The surface this nanobody covers is a mostly helical patch of an AraC-like DNA-binding protein from Pseudomonadota, where aliphatic and aromatic side chains lie among basic and polar ones. Nothing here has been assayed: the structures and all effects on binding are a model's predictions.

Target sequence: MSERSLKRLMVQETGLSFGRWRRQLHLVIALRELASGATVQRVSSDLGYESATAFIVMFKKALGTTPARYFAS

Starting nanobody: EVQLVESGGGLVQPGGSLRLSCAASGFTFSAFDMSWVRQAPGKGLEWVATISRDGSSTDYVDSVKGRFTISRDNAKKSLYLQMNSLRAEDTAVYYCAASVRLRDTGRLLFVYRGQGTLVTVSS

Modelled complex:
């Protein structure tokens, strides 16, 4: 097995379409807004999360780190 | 407003070289992995290469390995693709894309995409 071959197949499957699934849509919106300077509080509220904490948990599960840490570097 | 503007495309003979550039603005460039994808005439989109946000890791589709080199300059907010030993099958519109790697699925999620630059490899 090649890890590179698996990554390539997964990239081709996902890389040319924006996801229709709720979480993928939330991630695209969140990444765009955060990258443009929006606060975590505003993004979580706009996406309908009950709290910023709930949004952060989703984000961390998907990307492996908090929004703040992800954009700090 | 977000922009990804590709340049450097053109007509080249087989065996030739081209260097593509992509200028980014309106978003935190250094926060994203960056990718090149291409679309040959009448075909779907094909992923070509990805470089991690700090530039430490690269990956390529097998058909371009050893011939193409992806690179980035975060200070200039720019992405590059050096294309050597070009073949007719490399003919396509090349798009710059901002992407993230999902940790839990391993999939690459595309967040922004540029307008593309045409590369034609023909004798």
């Amino acid at each position: 097995m090649s890890e590179r071959s698996l990554k390539r197949l997964m990239v081709q499957e996902t890389g040319l379409s924006f996801g229709r699934w709720r979480r993928q849509l939330h991630l695209v919106i969140a990444l765009r807004e955060l990258a443009s300077g929006a606060t975590v509080q505003r993004v979580s509220s706009d996406l309908g999360y009950e709290s910023a904490t709930a949004f952060i948990v989703m984000f961390k599960k998907a990307l492996g780190t908090t929004p703040a840490r992800y954009f700090a570097s | 407003e977000v922009q990804l503007v590709e340049s450097g495309g053109g007509l080249v003979q087989p065996g030739g070289s081209l260097r593509l550039s992509c200028a980014a603005s309106g978003f935190t460039f250094s926060a994203f992995d960056m990718s090149w994808v291409r679309q040959a005439p009448g075909k779907g989109l094909e992923w070509v290469a990805t470089i991690s946000r700090d530039g430490s890791s690269t990956d390529y589709v097998d058909s371009v390995k050893g011939r193409f080199t992806i690179s980035r300059d975060n200070a200039k907010k720019s992405l590059y693709l050096q294309m050597n030993s070009l073949r007719a099958e490399d003919t396509a519109v090349y798009y710059c894309a901002a992407s993230v790697r999902l940790r839990d699925t391993g999939r690459l999620l595309f967040v922004y995409r540029g307008q593309g630059t045409l590369v034609t490899v023909s004798s």

Residues are numbered sequentially along each chain, not by an antibody scheme. Each candidate mutates the current lead, initially the starting nanobody, and its mutations carry forward only if it takes over that role.

## Phe110Ser

Phe110Ser, in CDR3, is predicted to be tolerated, and the current lead stays. Both the ring and the small serine only graze target Val28. Although the binder shifts position, the ring seems to contribute little.

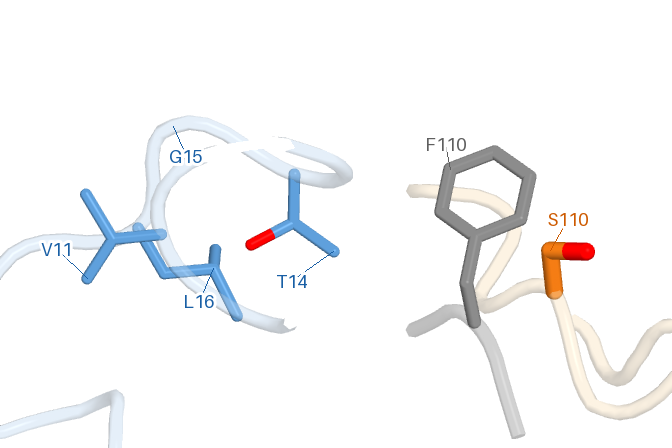
Phe110Ser near target Val11, Thr14, Gly15 and Leu16, with the old side chain gray, the new one orange and target residues blue. In every panel, a dashed line is a polar contact in that particular model; the discussion ignores those that don't recur across predictions.

## Tyr112Asp

With Tyr112Asp in CDR3, predicted binding is about the same, so the mutation is not kept. Tyrosine rests against target Arg32 and hydrogen-bonds to its backbone, whereas aspartate forms a salt bridge with it. Binder Phe27 also settles against target Ala35. The gains apparently offset the losses.

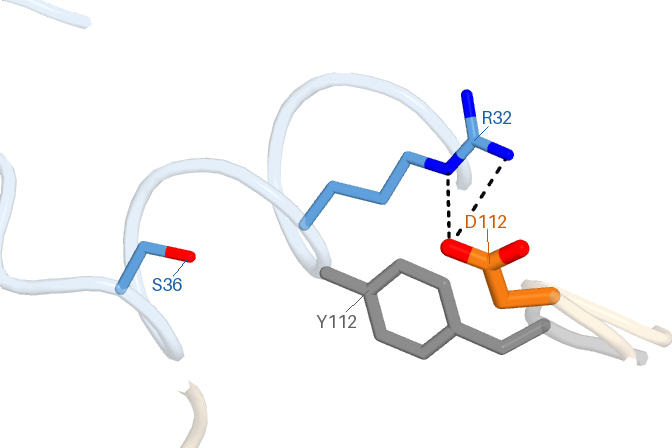
Tyr112Asp beside target Arg32 and Ser36.

## Phe27Asn

Phe27Asn, in CDR1, is predicted to improve binding and joins the current lead. Phenylalanine only brushes target Ala35 and asparagine has no stable contact, so the benefit may come from the accompanying shift in pose. Binder Glu1 gains a backbone hydrogen bond to target Ser36 and binder Leu109 meets target Leu27, while binder Thr28 loses its hydrogen bond to target Ala35.

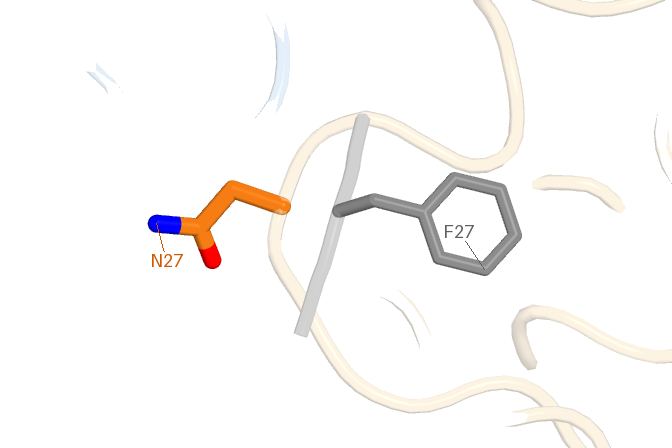
Phe27Asn, with the old binder laid onto the new pose.

## Arg103Gly

Predicted binding is weaker with Arg103Gly in CDR3. The hydrogen bond between its backbone and that of target Ala62 survives, but packing against target Leu63 and Gly64 disappears with the side chain. Glycine may also loosen the loop.

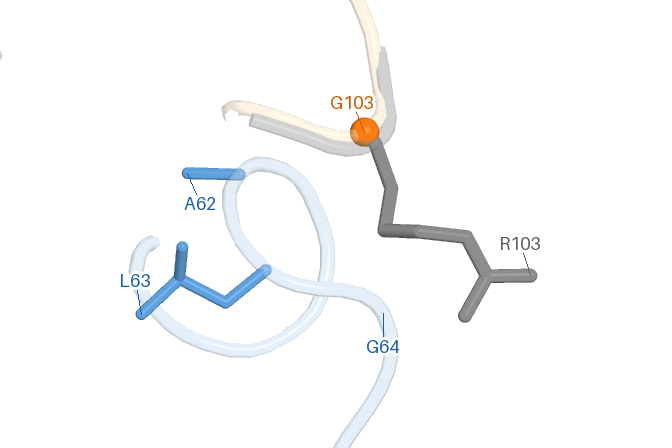
Arg103Gly beside target Ala62, Leu63 and Gly64.

## Leu102Lys

Leu102Lys, in CDR3, is predicted to be very damaging. Leucine lightly touches target Arg23, Leu27, Ala62 and Leu63. Lysine's contacts are also faint, and binder Asp104 loses its salt bridge to target Arg23. A positive charge probably sits poorly between that arginine and the nonpolar residues.

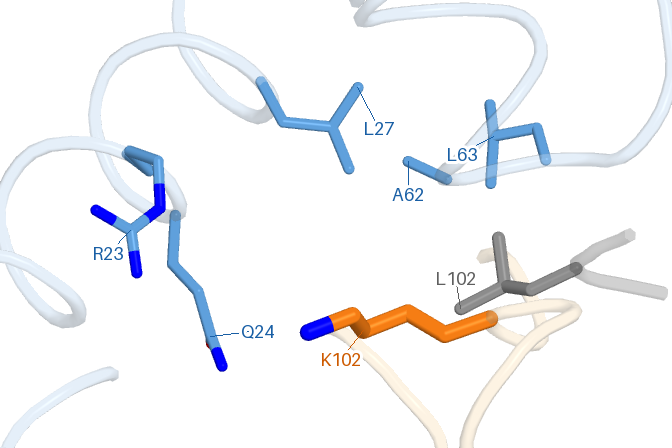
Leu102Lys among target Arg23, Gln24, Leu27, Ala62 and Leu63.

## Val111Asp

The candidate with Val111Asp in CDR3 is much less likely to bind, by the model. Valine lies against target Leu31 and Arg32, with a backbone hydrogen bond to the latter. Aspartate trades these for a salt bridge to Arg32, the pose moves, and binder Val100 leaves target Leu63. Charge pairing seems a poor substitute for nonpolar packing here.

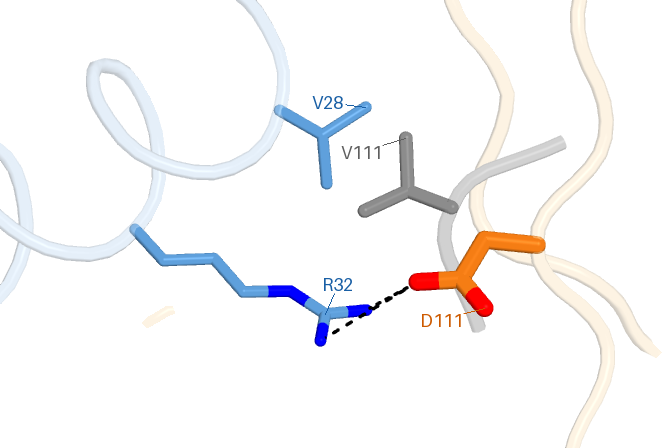
Val111Asp near target Val28 and Arg32, with the old binder laid onto the new pose.

## Arg53Pro, Arg101Ser and Asp104Pro

Arg53Pro in CDR2, with Arg101Ser and Asp104Pro in CDR3, is predicted to impair binding severely. Position 53 gives up its packing and hydrogen bond with target Tyr70, and position 104 loses target Arg23 and Lys61. Position 101 remains peripheral. The prolines could also distort their loops, but no single mutation can be blamed.

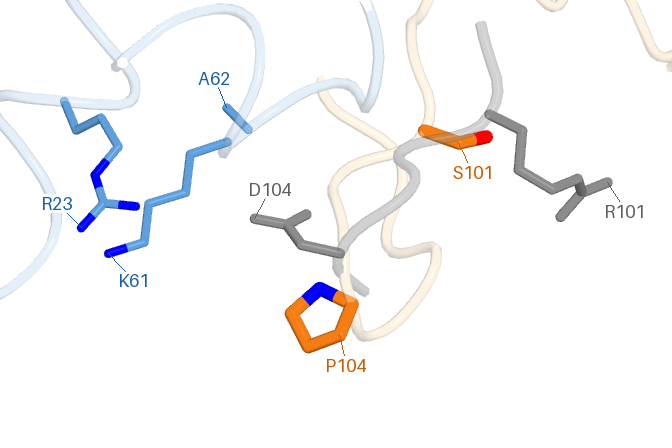
Asp104Pro and Arg101Ser near target Arg23, Lys61 and Ala62.

## Leu102Gln, Thr105Tyr and Phe110Leu

Combining Leu102Gln, Thr105Tyr and Phe110Leu in CDR3 makes predicted binding far weaker. The new tyrosine reaches target Arg20, positions 102 and 110 still only skim the surface, and binder Arg103 loses its packing against target Leu63. These modest changes do not explain so large a drop.

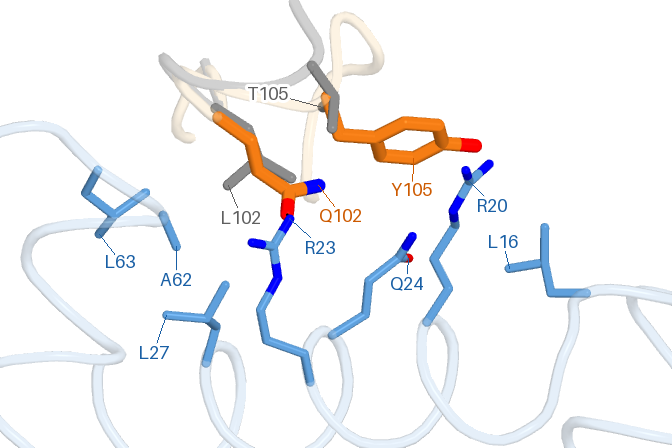
Leu102Gln and Thr105Tyr near target Arg20, Arg23, Leu27 and Leu63.

## Asp104Tyr

Asp104Tyr, in CDR3, is predicted to be damaging. Aspartate forms a salt bridge with target Arg23 and leans on Lys61, while tyrosine lies against target Ala62 instead. Binder Arg103 also slips off target Leu63. The ring apparently cannot make up for the lost charge pair.

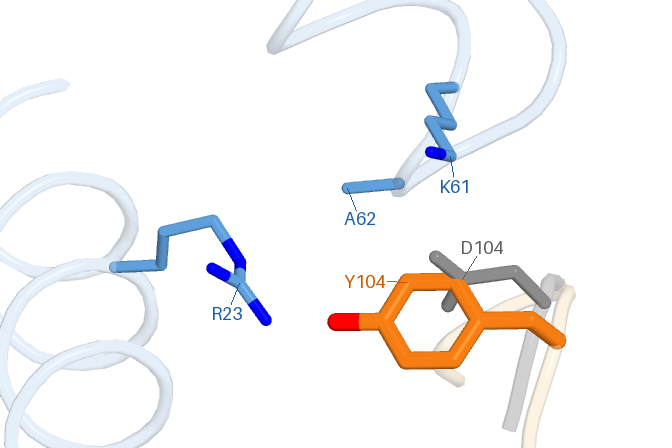
Asp104Tyr beside target Arg23, Lys61 and Ala62.

## Asp104Asn

Asp104Asn leaves the nanobody less likely to bind, by the model. Asparagine is similar in size but neutral: the bridge to target Arg23 goes, contact with target Lys61 fades, and binder Arg103 again leaves target Leu63. This suggests that charge is what suits aspartate to these basic neighbors.

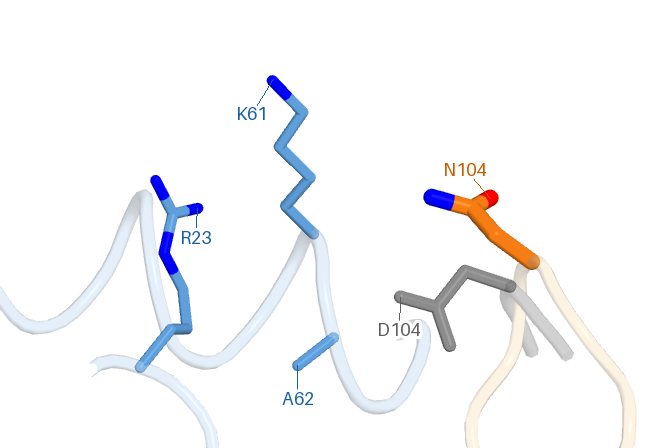
Asp104Asn beside target Arg23, Lys61 and Ala62.

## Asp104Trp, Arg107Thr and Leu109Trp

Together, Asp104Trp, Arg107Thr and Leu109Trp in CDR3 are predicted to be highly damaging. The model cannot place this candidate reliably, so its contacts are unknown. It removes the charge that pairs with target Arg23 and may crowd target Gln24, Leu27 and Val28, where binder Leu109 fits. Binder Arg107 is only marginally involved beforehand.

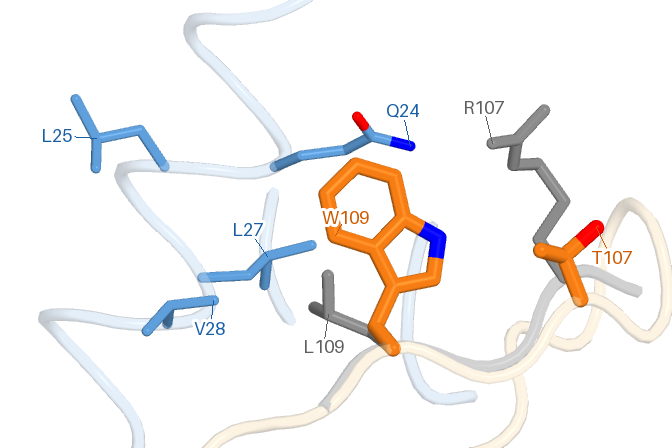
Leu109Trp and Arg107Thr laid onto the earlier pose, near target Gln24, Leu25, Leu27 and Val28.

## Phe32Met

Phe32Met, in CDR1, is predicted to impair binding. The ring presses against target Ala35, whereas the more flexible methionine only grazes target Leu31 and Ala35, suggesting a looser fit. Target Tyr70 loses a hydrogen bond with the backbone of binder Ala31, though it gains one with binder Arg53.

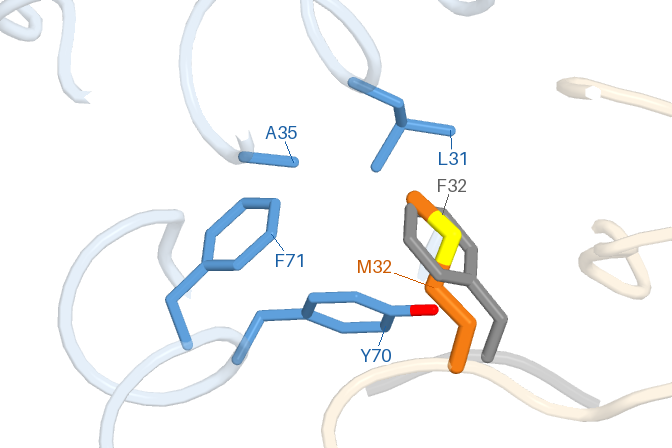
Phe32Met among target Leu31, Ala35, Tyr70 and Phe71.

## Tyr112Phe

Predicted binding is stronger with Tyr112Phe in CDR3, and this candidate becomes the current lead. The ring stays against target Arg32 and now also meets Ala35, although binder Glu1 loses its hydrogen bond to target Ser36. Dropping the hydroxyl plausibly lets the ring settle against the nonpolar alanine.

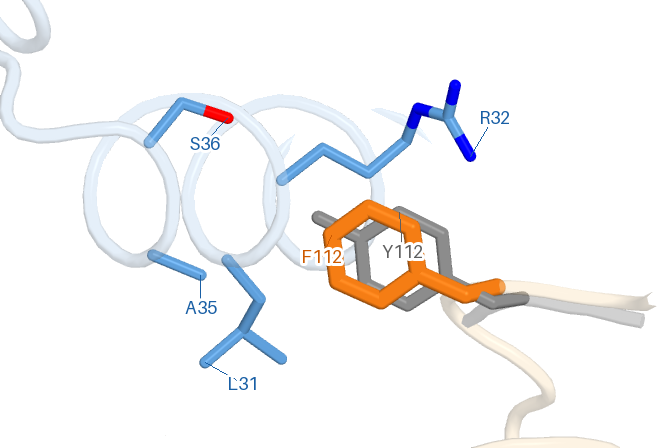
Tyr112Phe beside target Leu31, Arg32, Ala35 and Ser36.

## Phe32Tyr

Phe32Tyr, in CDR1, makes predicted binding much weaker. In the current lead, phenylalanine nestles among target Leu31, Ala35 and Phe71, which tyrosine scarcely engages. Binder Phe112 also loses target Ala35, and binder Glu1 its salt bridge to target Arg32. This nonpolar site probably accommodates a hydroxyl poorly.

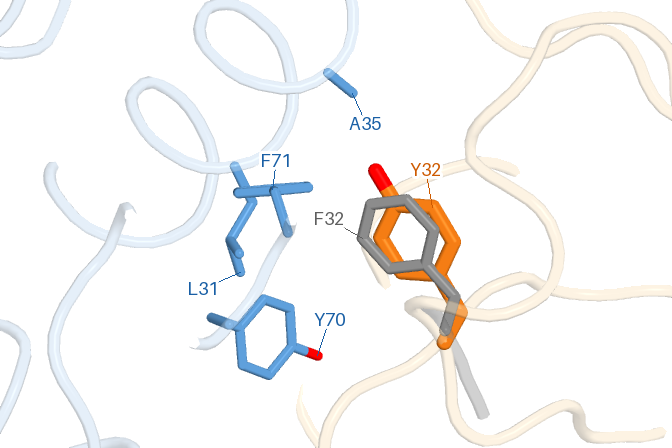
Phe32Tyr among target Leu31, Ala35, Tyr70 and Phe71.

## Val100Phe

With Val100Phe in CDR3, the nanobody is far less likely to bind, by the model. The ring keeps valine's contacts with target Leu31 and Leu63 and adds Tyr70 and Phe71, but binder Phe32 loses its hold on target Leu31 and Phe71. The extra bulk seems to displace a neighbor.

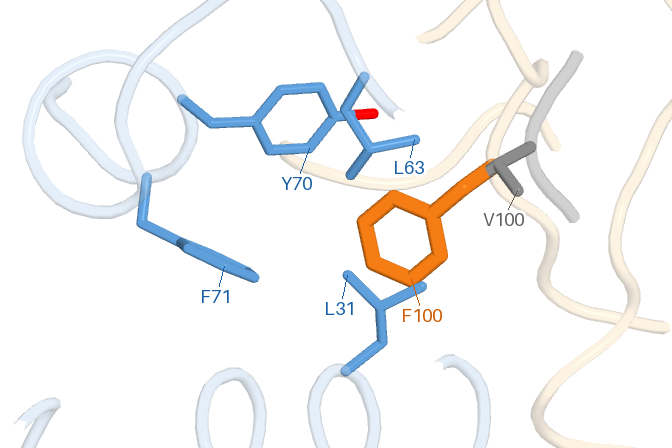
Val100Phe among target Leu31, Leu63, Tyr70 and Phe71, with the old binder laid onto the new pose.

## Ala31Trp, Ser99Ala and Arg103Phe

Ala31Trp in CDR1, with Ser99Ala and Arg103Phe in CDR3, is predicted to be advantageous, and all three enter the current lead. Tryptophan keeps the backbone hydrogen bond to target Tyr70 and extends packing from target Phe71 to Leu34 and Ala35, while binder Phe32 loses target Leu31 and Ala35. Binder Phe103 retains the backbone bond to target Ala62 and covers Gly64 as well as Leu63. Position 99 loses a faint contact with target Tyr70. Broader nonpolar coverage may explain the gain, but no mutation is tested alone.

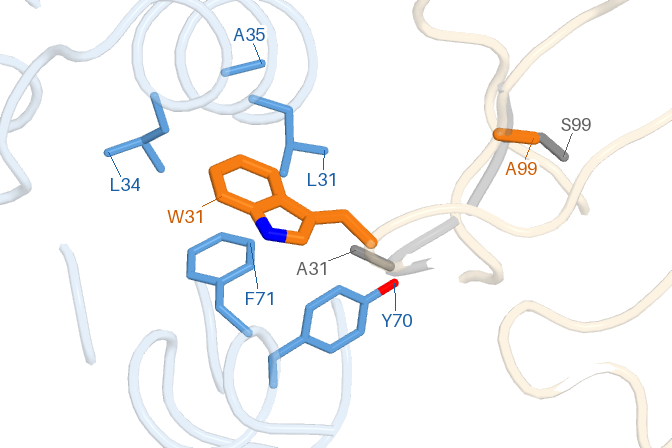
Ala31Trp and Ser99Ala near target Leu31, Leu34, Ala35, Tyr70 and Phe71.

## Thr28Ile, Arg53Trp and Phe112Glu

Thr28Ile, Arg53Trp and Phe112Glu, one in each CDR, are predicted to impair binding greatly. No dependable pose emerges, so the cause is unresolved. In the current lead, the threonine touches target Ala35, the arginine hydrogen-bonds to target Tyr70 and Ser73, and the phenylalanine covers target Arg32 and Ala35.

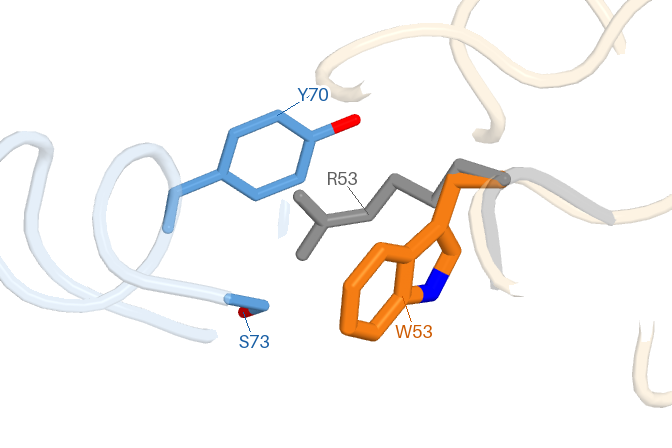
Arg53Trp laid onto the earlier pose, beside target Tyr70 and Ser73.

## Arg53Gly

Arg53Gly, in CDR2, gives weaker predicted binding. Arginine lies against target Tyr70 and hydrogen-bonds to its backbone and to target Ser73, while glycine makes no lasting contact. Reaching this edge of the site probably takes a long hydrogen-bond donor.

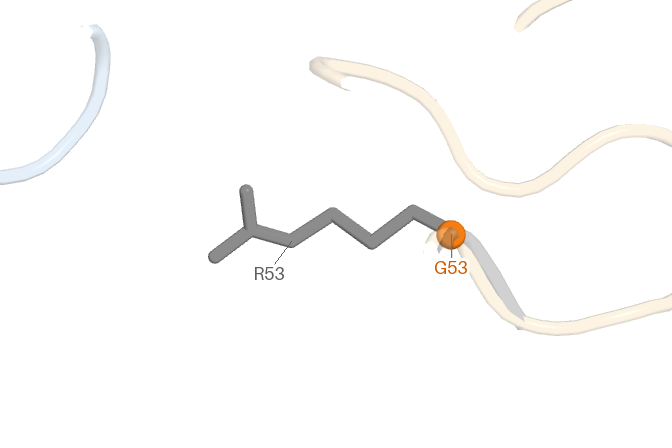
Arg53Gly, with the old binder laid onto the new pose.

## The resulting design

The best design overall carries Phe27Asn, Ala31Trp, Ser99Ala, Arg103Phe and Tyr112Phe. By the model, it is far more likely to bind than the start, and its interface is confidently predicted.

Final sequence: EVQLVESGGGLVQPGGSLRLSCAASGNTFSWFDMSWVRQAPGKGLEWVATISRDGSSTDYVDSVKGRFTISRDNAKKSLYLQMNSLRAEDTAVYYCAAAVRLFDTGRLLFVFRGQGTLVTVSS

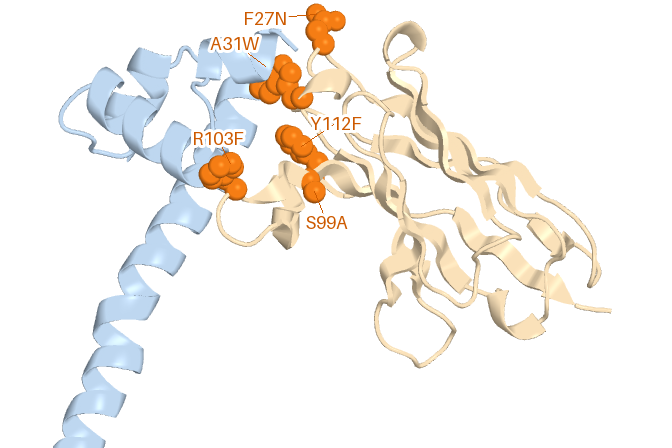
The final complex, with the target pale blue, the binder pale orange and side chains that differ from the start as orange spheres.

## What the target wants

The predictions favor fitted nonpolar side chains over the target's helices. Binder Val100 and Val111 cover target Leu31, binder Leu109 covers target Leu27 and Val28, and binder Phe112 spans target Arg32 and Ala35. Aromatics at binder positions 31 and 103, favored only as part of a combination, cover target Leu34, Phe71 and Leu63, with backbone hydrogen bonds to target Tyr70 and Ala62.

Among the binder's polar residues, the predictions favor Arg53 for target Tyr70 and Ser73, and asparagine over phenylalanine at 27, probably for indirect reasons. They also favor Asp104, although its salt bridge to target Arg23 is not among the final design's contacts.

They disfavor lysine at binder position 102, aspartate at 111, an aromatic ring at 100, methionine or tyrosine at 32, and glycine at 53 or 103. A new salt bridge or a larger ring is no guarantee of stronger predicted binding when it costs existing packing.